Target, ribosomal RNA large subunit methyltransferase H (Terrabacteria group): MKIKLVVVGKLKEKYLKDGIAEYVKRMGTMLPLEIIELADEKIPDNASEKEAEALKKREGEKILSRIQAGDQLAILAIQGKLMSSEEVADFVKKAEVYGTGNLVFVIGGSLGLSKEVYQRSDLQISFGRMTLPHQLMRLVLVEQIYRAQMINRGSAYHK

Starting minibinder, 65 residues: HPPLTSDEKAVLIFVEAIERLAPILSDSNDEEIWNALEGQADNFAKNPRFRKFAARLQAFIRKYR

The two are predicted to dock like this:
């Protein structure tokens, strides 16, 4: 099993790129993490609600095109299940042991995720009931994936 | 000590996640990130149940921003 992170948008800041790259490197000897960056949809400043929903739907179709039928899909959602690091580790372990495909995590764009992505998802995860910049949420999630793997391997990294 | 409520657990999960990122965030001049963290700390501080977690996040921001 490999772990995939499908994200909408590109990192702009070097400190984020380098920080995330270090975690990806560390996971190269574990369950490898592959990050798939999708281009975000440009939304006009004056877009109607209908135009925004159409963009969100097209973005969702691009996300879903990266998901195979046997994949376990977890999405990052503010209203999702609040999960400790131990609970995330258990989810990763179960996907590895009982899954038939890869484990995929998704972070949506600024418009959020389409209903079709929600309906396909097997789990909605929250790391708190707050809005954060998407680049910070990517860093948080990547660290949590690394921490989950370290927990499952009995590492002291998780205290 | 009484166990944490679900809401307190959520706040603690968030604060701990941010604290663990100190090696990466300490090099940041990204005002959008720091403003978002400060806003979150202020929001937590409005609720007495979260004041100690808010104080931890505020201390983190003071140390690394």
């Amino acid at each position: 099993m490999k772990i995939k992170l499908v994200v909408v948008g590109k990192l702009k800041e070097k400190y984020l790129k380098d920080g995330i790259a270090e975690y990806v490197k560390r996971m190269g000897t574990m369950l490898p993490l592959e990050i798939i960056e999708l281009a975000d949809e440009k939304i006009p400043d004056n877009a109607s609600e209908k135009e925004a929903e159409a963009l969100k739907k097209r973005e969702g179709e691009k996300i879903l095109s990266r998901i195979q039928a046997g994949d376990q899909l977890a999405i990052l959602a503010i209203q999702g299940k609040l999960m400790s690091s131990e609970e995330v580790a258990d989810f990763v372990k179960k996907a590895e042991v009982y899954g038939t495909g890869n484990l995929v995590f998704v972070i949506g764009g600024s418009l959020g995720l389409s209903k079709e992505v929600y309906q396909r998802s097997d789990l909605q995860i929250s790391f708190g009931r707050m809005t954060l910049p998407h680049q910070l949420m990517r860093l948080v999630l990547v660290e949590q994936i690394y921490r989950a793997q370290m927990i499952n391997r009995g590492s002291a990294y998780h205290k | 000590h009484p166990p944490l409520t679900s809401d307190e657990k959520a706040v603690l999960i968030f604060v701990e996640a941010i604290e663990r990122l100190a090696p990466i965030l300490s090099d940041s001049n990204d005002e959008e990130i720091w403003n978002a963290l400060e806003g979150q700390a202020d929001n937590f501080a409005k609720n007495p149940r979260f004041r100690k977690f808010a104080a931890r996040l505020q201390a983190f921001i003071r140390k690394y921003r």

The site combines a helical surface of the target, including Y15, G19, Y23, L136, L139, V140 and E143, with loops around L82 and M130. Binder helix 1 runs from target L82 to Y15, placing L21 and I24 on the helical surface. Helix 2 lies against target M130, P133 and L136.

All structures and binding outcomes come from computed predictions, not from measurement. Each round makes one replacement in the binder and compares it with the parent sequence, the best design up to that point.

In round 1, E32R is checked in silico and looks like a downgrade. In the parent, E32 of helix 2 rests on target P133. The variant cannot be placed reliably on the target, so the effect of the charge reversal on contacts is unknown. E32 stays.

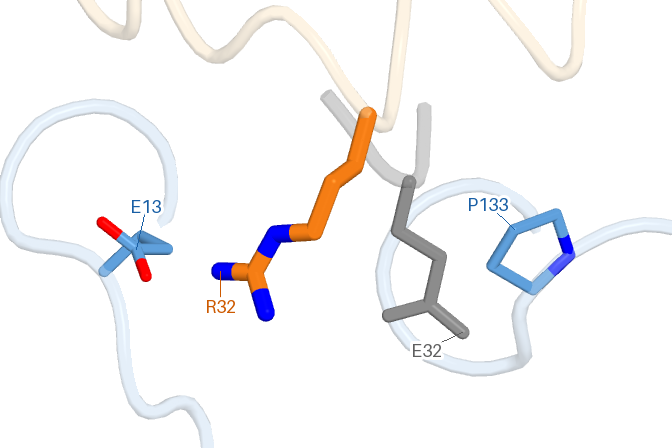
E32R overlaid on the parent's pose near target E13 and P133, with the old side chain gray, the new one orange and target residues blue. Throughout, dashed lines are the polar contacts of just the one model drawn; the discussion ignores those that don't recur across predictions.

For D27K in round 2, predicted binding is greatly improved. D27 has no consistent partner, whereas K27 lies against target Y15, and binder D30 no longer sits near the like-charged target E13. The longer side chain probably suits the aromatic ring, and reduced repulsion may also help. D27K enters the parent sequence.

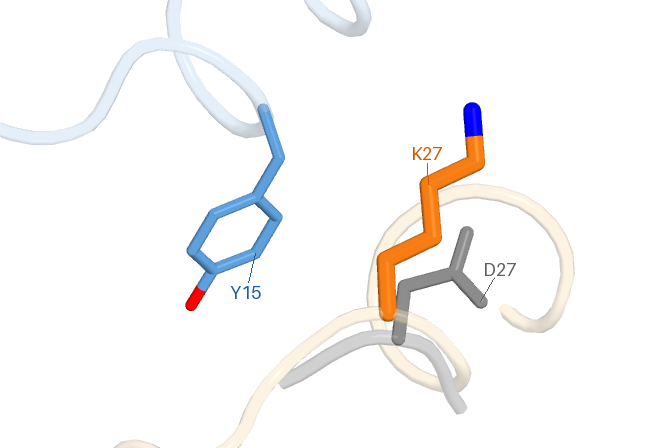
D27K beside target Y15.

What L21F produces in round 3 is much weaker predicted binding. Both side chains contact target Y23, L139, V140 and E143, but binder I13, A17 and R20 lose their packing against target Q144, V140 and E143, respectively. The ring may be too bulky here, shifting helix 1 at a cost that new contacts elsewhere do not repay. L21 is retained.

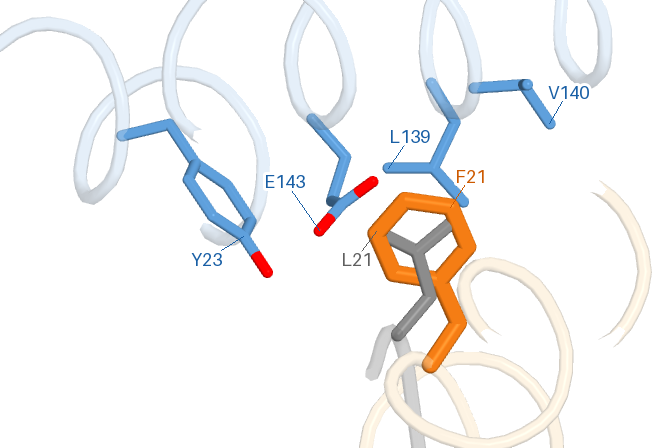
L21F among target Y23, L139, V140 and E143.

Modelled in round 4, S6M looks like a wash. Serine and methionine both only graze target L82, so the added hydrophobic length appears to find no use. The parent is unchanged.

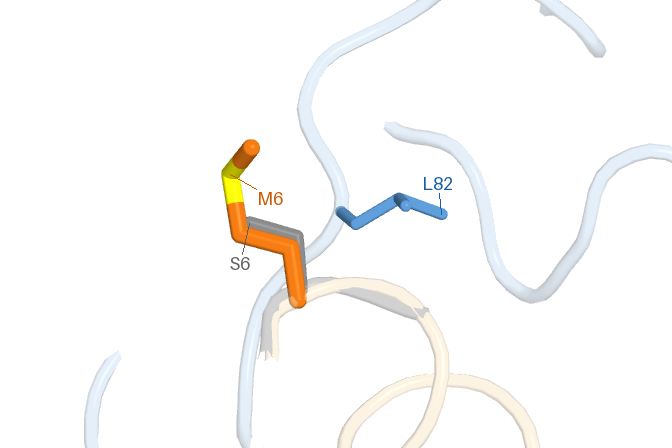
S6M beside target L82.

For R20F in round 5, the prediction is weakened binding. Although close to the positive target R147, binder R20 lies against target E143 and Y157 and hydrogen-bonds to the Y157 backbone. Phenylalanine keeps only the Y157 packing, which suggests that arginine's reach and hydrogen bonding outweigh the nearby like charge. R20 stays.

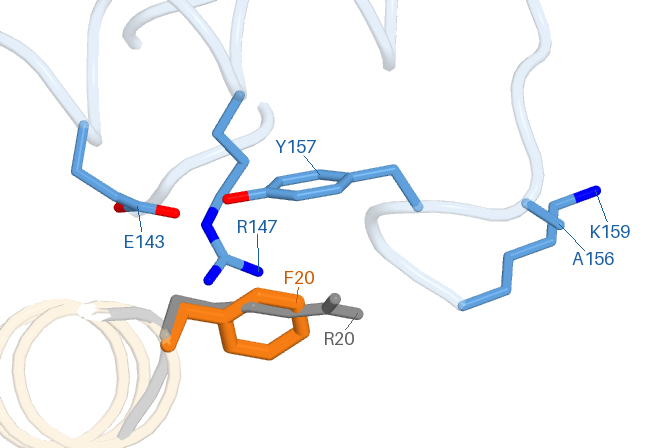
R20F with target E143, R147 and Y157.

Round 6, with E32Y, yields weaker computed binding. Tyrosine preserves the contact with target P133, but binder K9, I13 and F14 each lose packing, and binder D30 again approaches target E13. Both replacements at position 32 remove an acid and add bulk, and either change could matter; the local contacts do not settle it. E32 is kept.

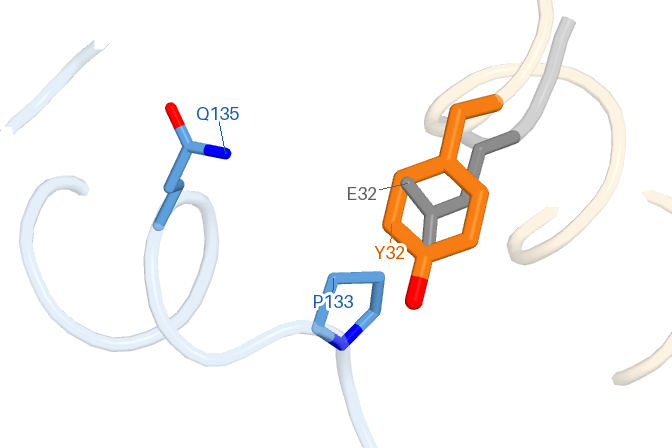
E32Y near target P133 and Q135.

Checked computationally in round 7, N43E makes little difference. Either side chain rests on target M130, a contact that seems indifferent to the added charge. The replacement is not carried forward.

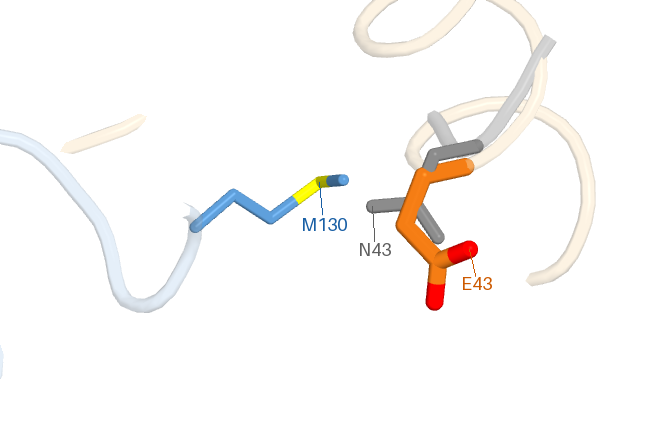
N43E beside target M130.

For S6R in round 8, predicted binding is improved. Where serine only brushes target L82, arginine hydrogen-bonds to that residue's backbone and forms a salt bridge with target E87, despite the nearby positive K81. Since methionine brings no benefit here, the gain probably comes from charge and hydrogen bonding more than length. S6R joins D27K in the parent sequence.

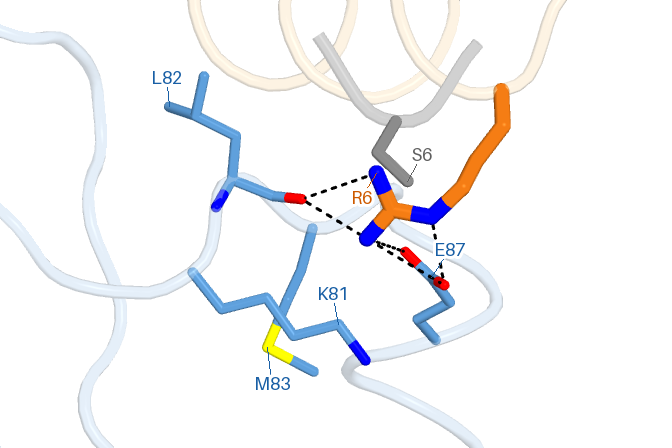
S6R near target K81, L82, M83 and E87, with the earlier binder overlaid on the new pose.

What Q40K produces in round 9 is far weaker modelled binding. Glutamine makes light contact with target F127, G128, M130 and L132, while lysine settles on M130 alone. A neutral amide, able to both donate and accept hydrogen bonds, may suit these nonpolar side chains and their backbone better than a charged amine. Q40 stays.

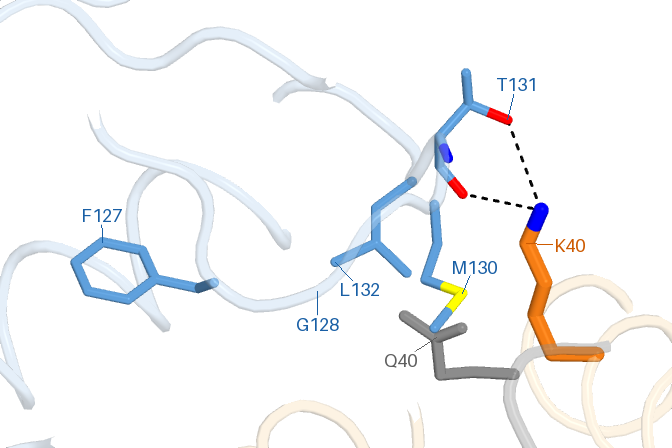
Q40K with target F127, G128, M130 and L132.

In round 10, I24L looks like a large downgrade in silico. Isoleucine spans target Y15, G19, Y23 and L139, and leucine retains only G19. The two side chains are isomers, so the loss probably reflects how leucine's different branching fits this surface. The parent keeps I24.

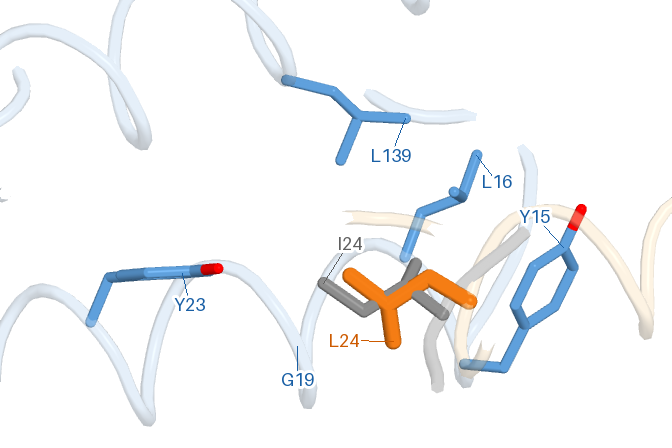
I24L among target Y15, G19, Y23 and L139.

For L21F in round 11, now alongside R6, predicted binding is sharply weakened. The ring reaches the same target residues as leucine, but binder I13 loses a backbone hydrogen bond to target Q144, E16 its salt bridge with target R147, and R20 its packing on target E143. The cost again appears to fall on neighbors along helix 1, and the replacement is dropped.

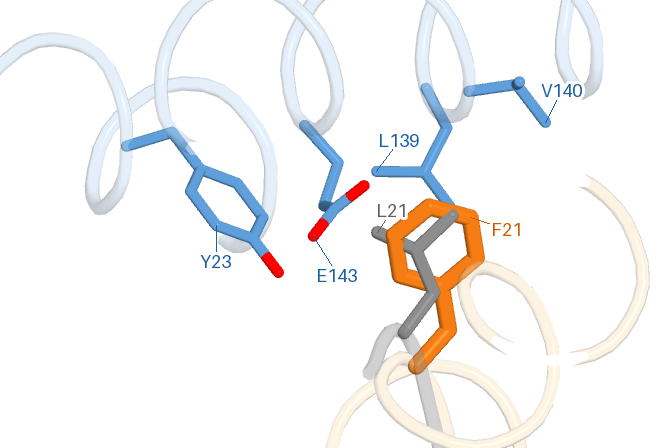
L21F in the R6 background, with target Y23, L139, V140 and E143.

Round 12, with F14Y, gives weaker predicted binding. Phenylalanine contacts target V140, whereas tyrosine lies against target M130 and L132, and the salt bridge from binder R6 to target E87 disappears. The added hydroxyl may be hard to accommodate in these nonpolar surroundings. F14 is retained.

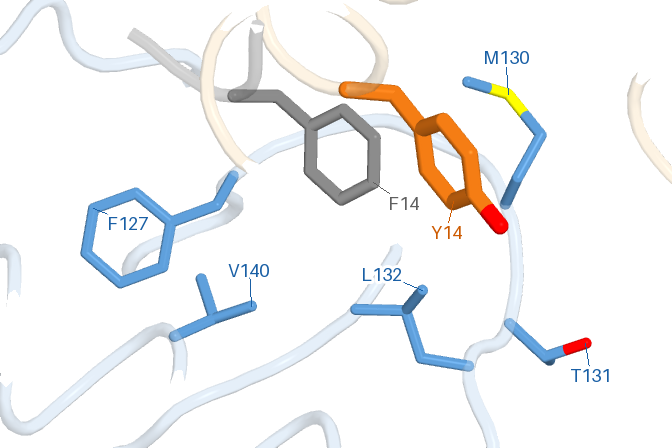
F14Y among target F127, M130, L132 and V140.

Modelled in round 13, I13S looks like a large upgrade. Isoleucine lies against target S85 and Q144, with a backbone hydrogen bond to the latter. Serine instead fits against target S84 and S85 and hydrogen-bonds to both the backbone and side chain of S85. Binder F14, A17 and L25 gain packing, although E16 loses its salt bridge and I24 its contact with target Y23. A small hydroxyl side chain probably matches this polar spot and lets the helix seat better. I13S enters the parent sequence.

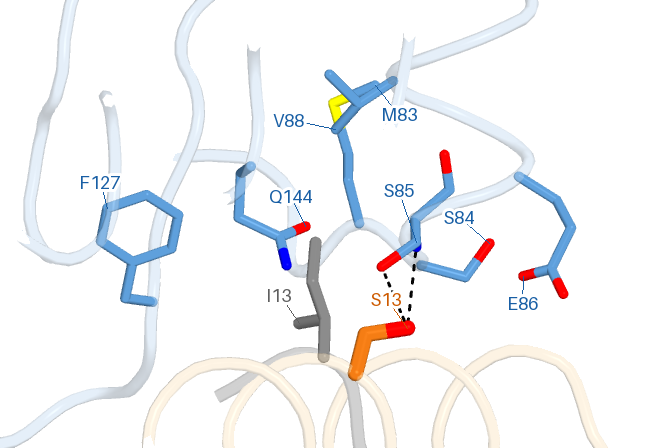
I13S with target S84, S85, F127 and Q144.

For E16I in round 14, computed binding is essentially unchanged. The backbone hydrogen bond from binder E16 to target R147 gives way to a glancing contact, while binder Q40 gains contacts with target G128 and the M130 backbone. These changes may offset one another. E16 stays.

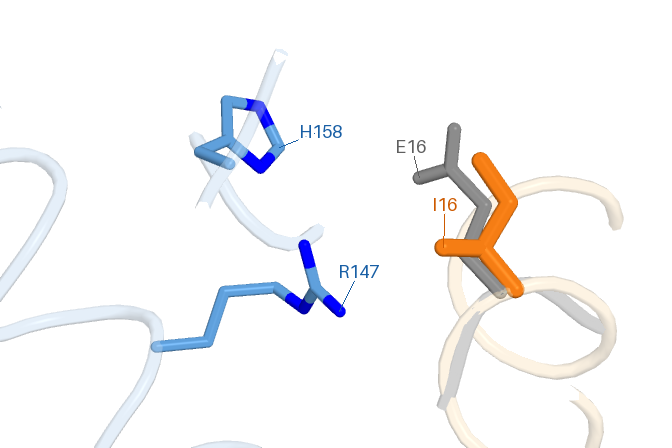
E16I near target R147 and H158.

What I24Y produces in round 15 is about the same predicted binding. Tyrosine keeps target G19 and trades Y15 and L139 for D18. Leucine also loses those contacts, in an earlier parent, yet fares far worse, so their loss alone cannot explain the results at this position. I24 is retained.

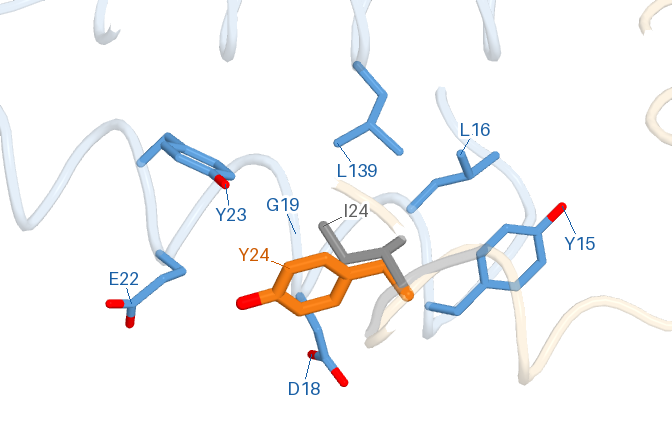
I24Y with target Y15, D18, G19 and L139.

Checked in silico with S13 present, L21F in round 16 looks like a large downgrade. The ring keeps target Y23, L139 and E143 but loses V140, and binder A17 and I24 come away from target Q144 and L139, respectively. A restored salt bridge from binder E16 does not compensate. The same outcome in three parents suggests a limit on size or shape, and L21 stays.

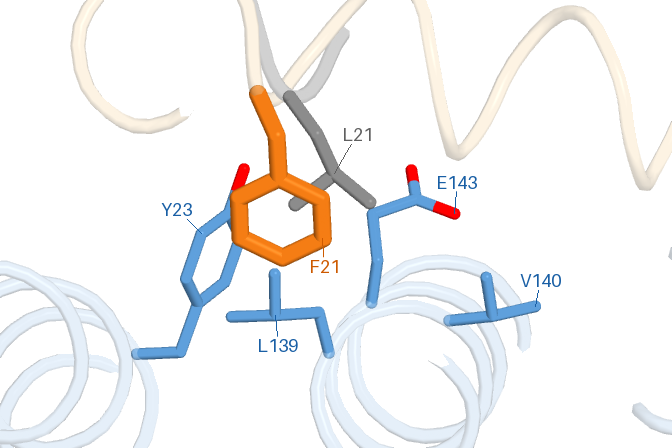
L21F in the S13 background, with target Y23, L139, V140 and E143.

For H1S in round 17, predicted binding is about level with the parent. Neither residue at the binder's N-terminus holds a lasting contact with the target, and the loss of packing between binder L25 and target L139 has no evident cost. The replacement is not adopted.

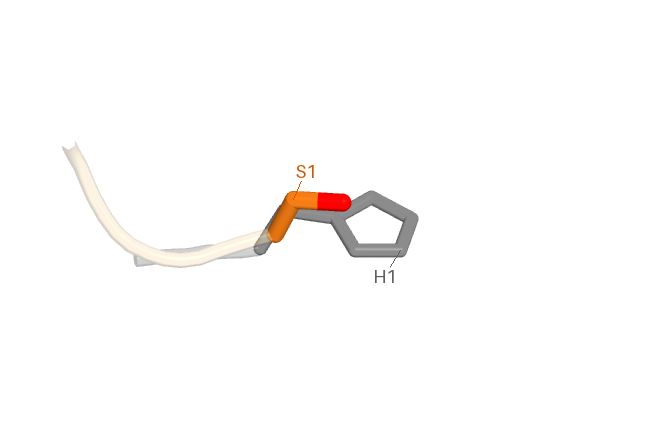
H1S, with no target residue close enough to show.

Round 18, with G39R, leaves modelled binding largely unaltered. Arginine lies against target M130, which glycine only skims, and binder Q40 adds contacts with target G128 and the M130 backbone. The contacts do not explain why these additions bring no gain. G39 is kept.

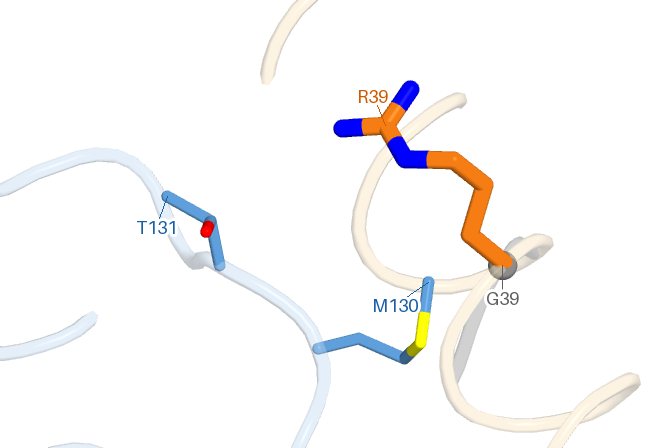
G39R near target M130 and T131.

The best design overall is S6R+I13S+D27K, predicted to bind far better than the start and modelled with a confident interface: HPPLTRDEKAVLSFVEAIERLAPILSKSNDEEIWNALEGQADNFAKNPRFRKFAARLQAFIRKYR

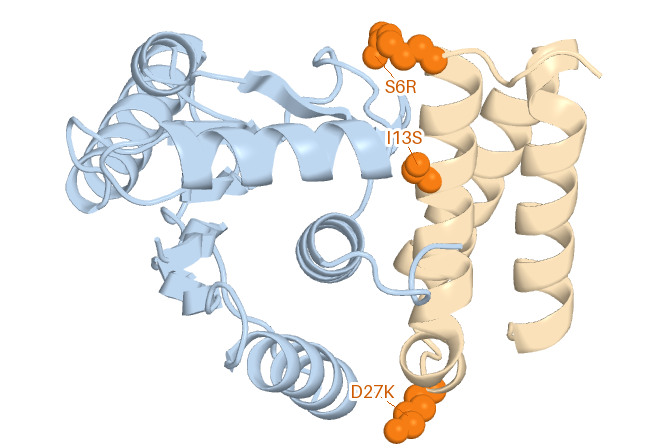
The final complex, with the target pale blue, the binder pale orange and the side chains of S6R+I13S+D27K as orange spheres.

Against this target, the predictions favor a closely fitted hydrophobic center on binder helix 1. Position 21 prefers leucine against target Y23, L139, V140 and E143, and position 14 prefers phenylalanine against target F127, L132 and V140. Position 24 takes isoleucine or tyrosine over target G19.

Around that center, they favor polar side chains with specific partners: arginine at 6 for target E87, a small serine at 13 for target S85, arginine at 20 for target E143 and Y157, and lysine at 27 along target Y15. On helix 2, they favor keeping glutamate at 32 beside target P133 and neutral glutamine at 40, which in the final model hydrogen-bonds to the backbone of target F127.

The predictions argue most strongly against L21F, I24L and Q40K, and also against F14Y, R20F, E32R and E32Y, so even conservative replacements can be costly at this interface. The replacements tried at binder positions 1, 16, 39 and 43 leave expected binding about the same.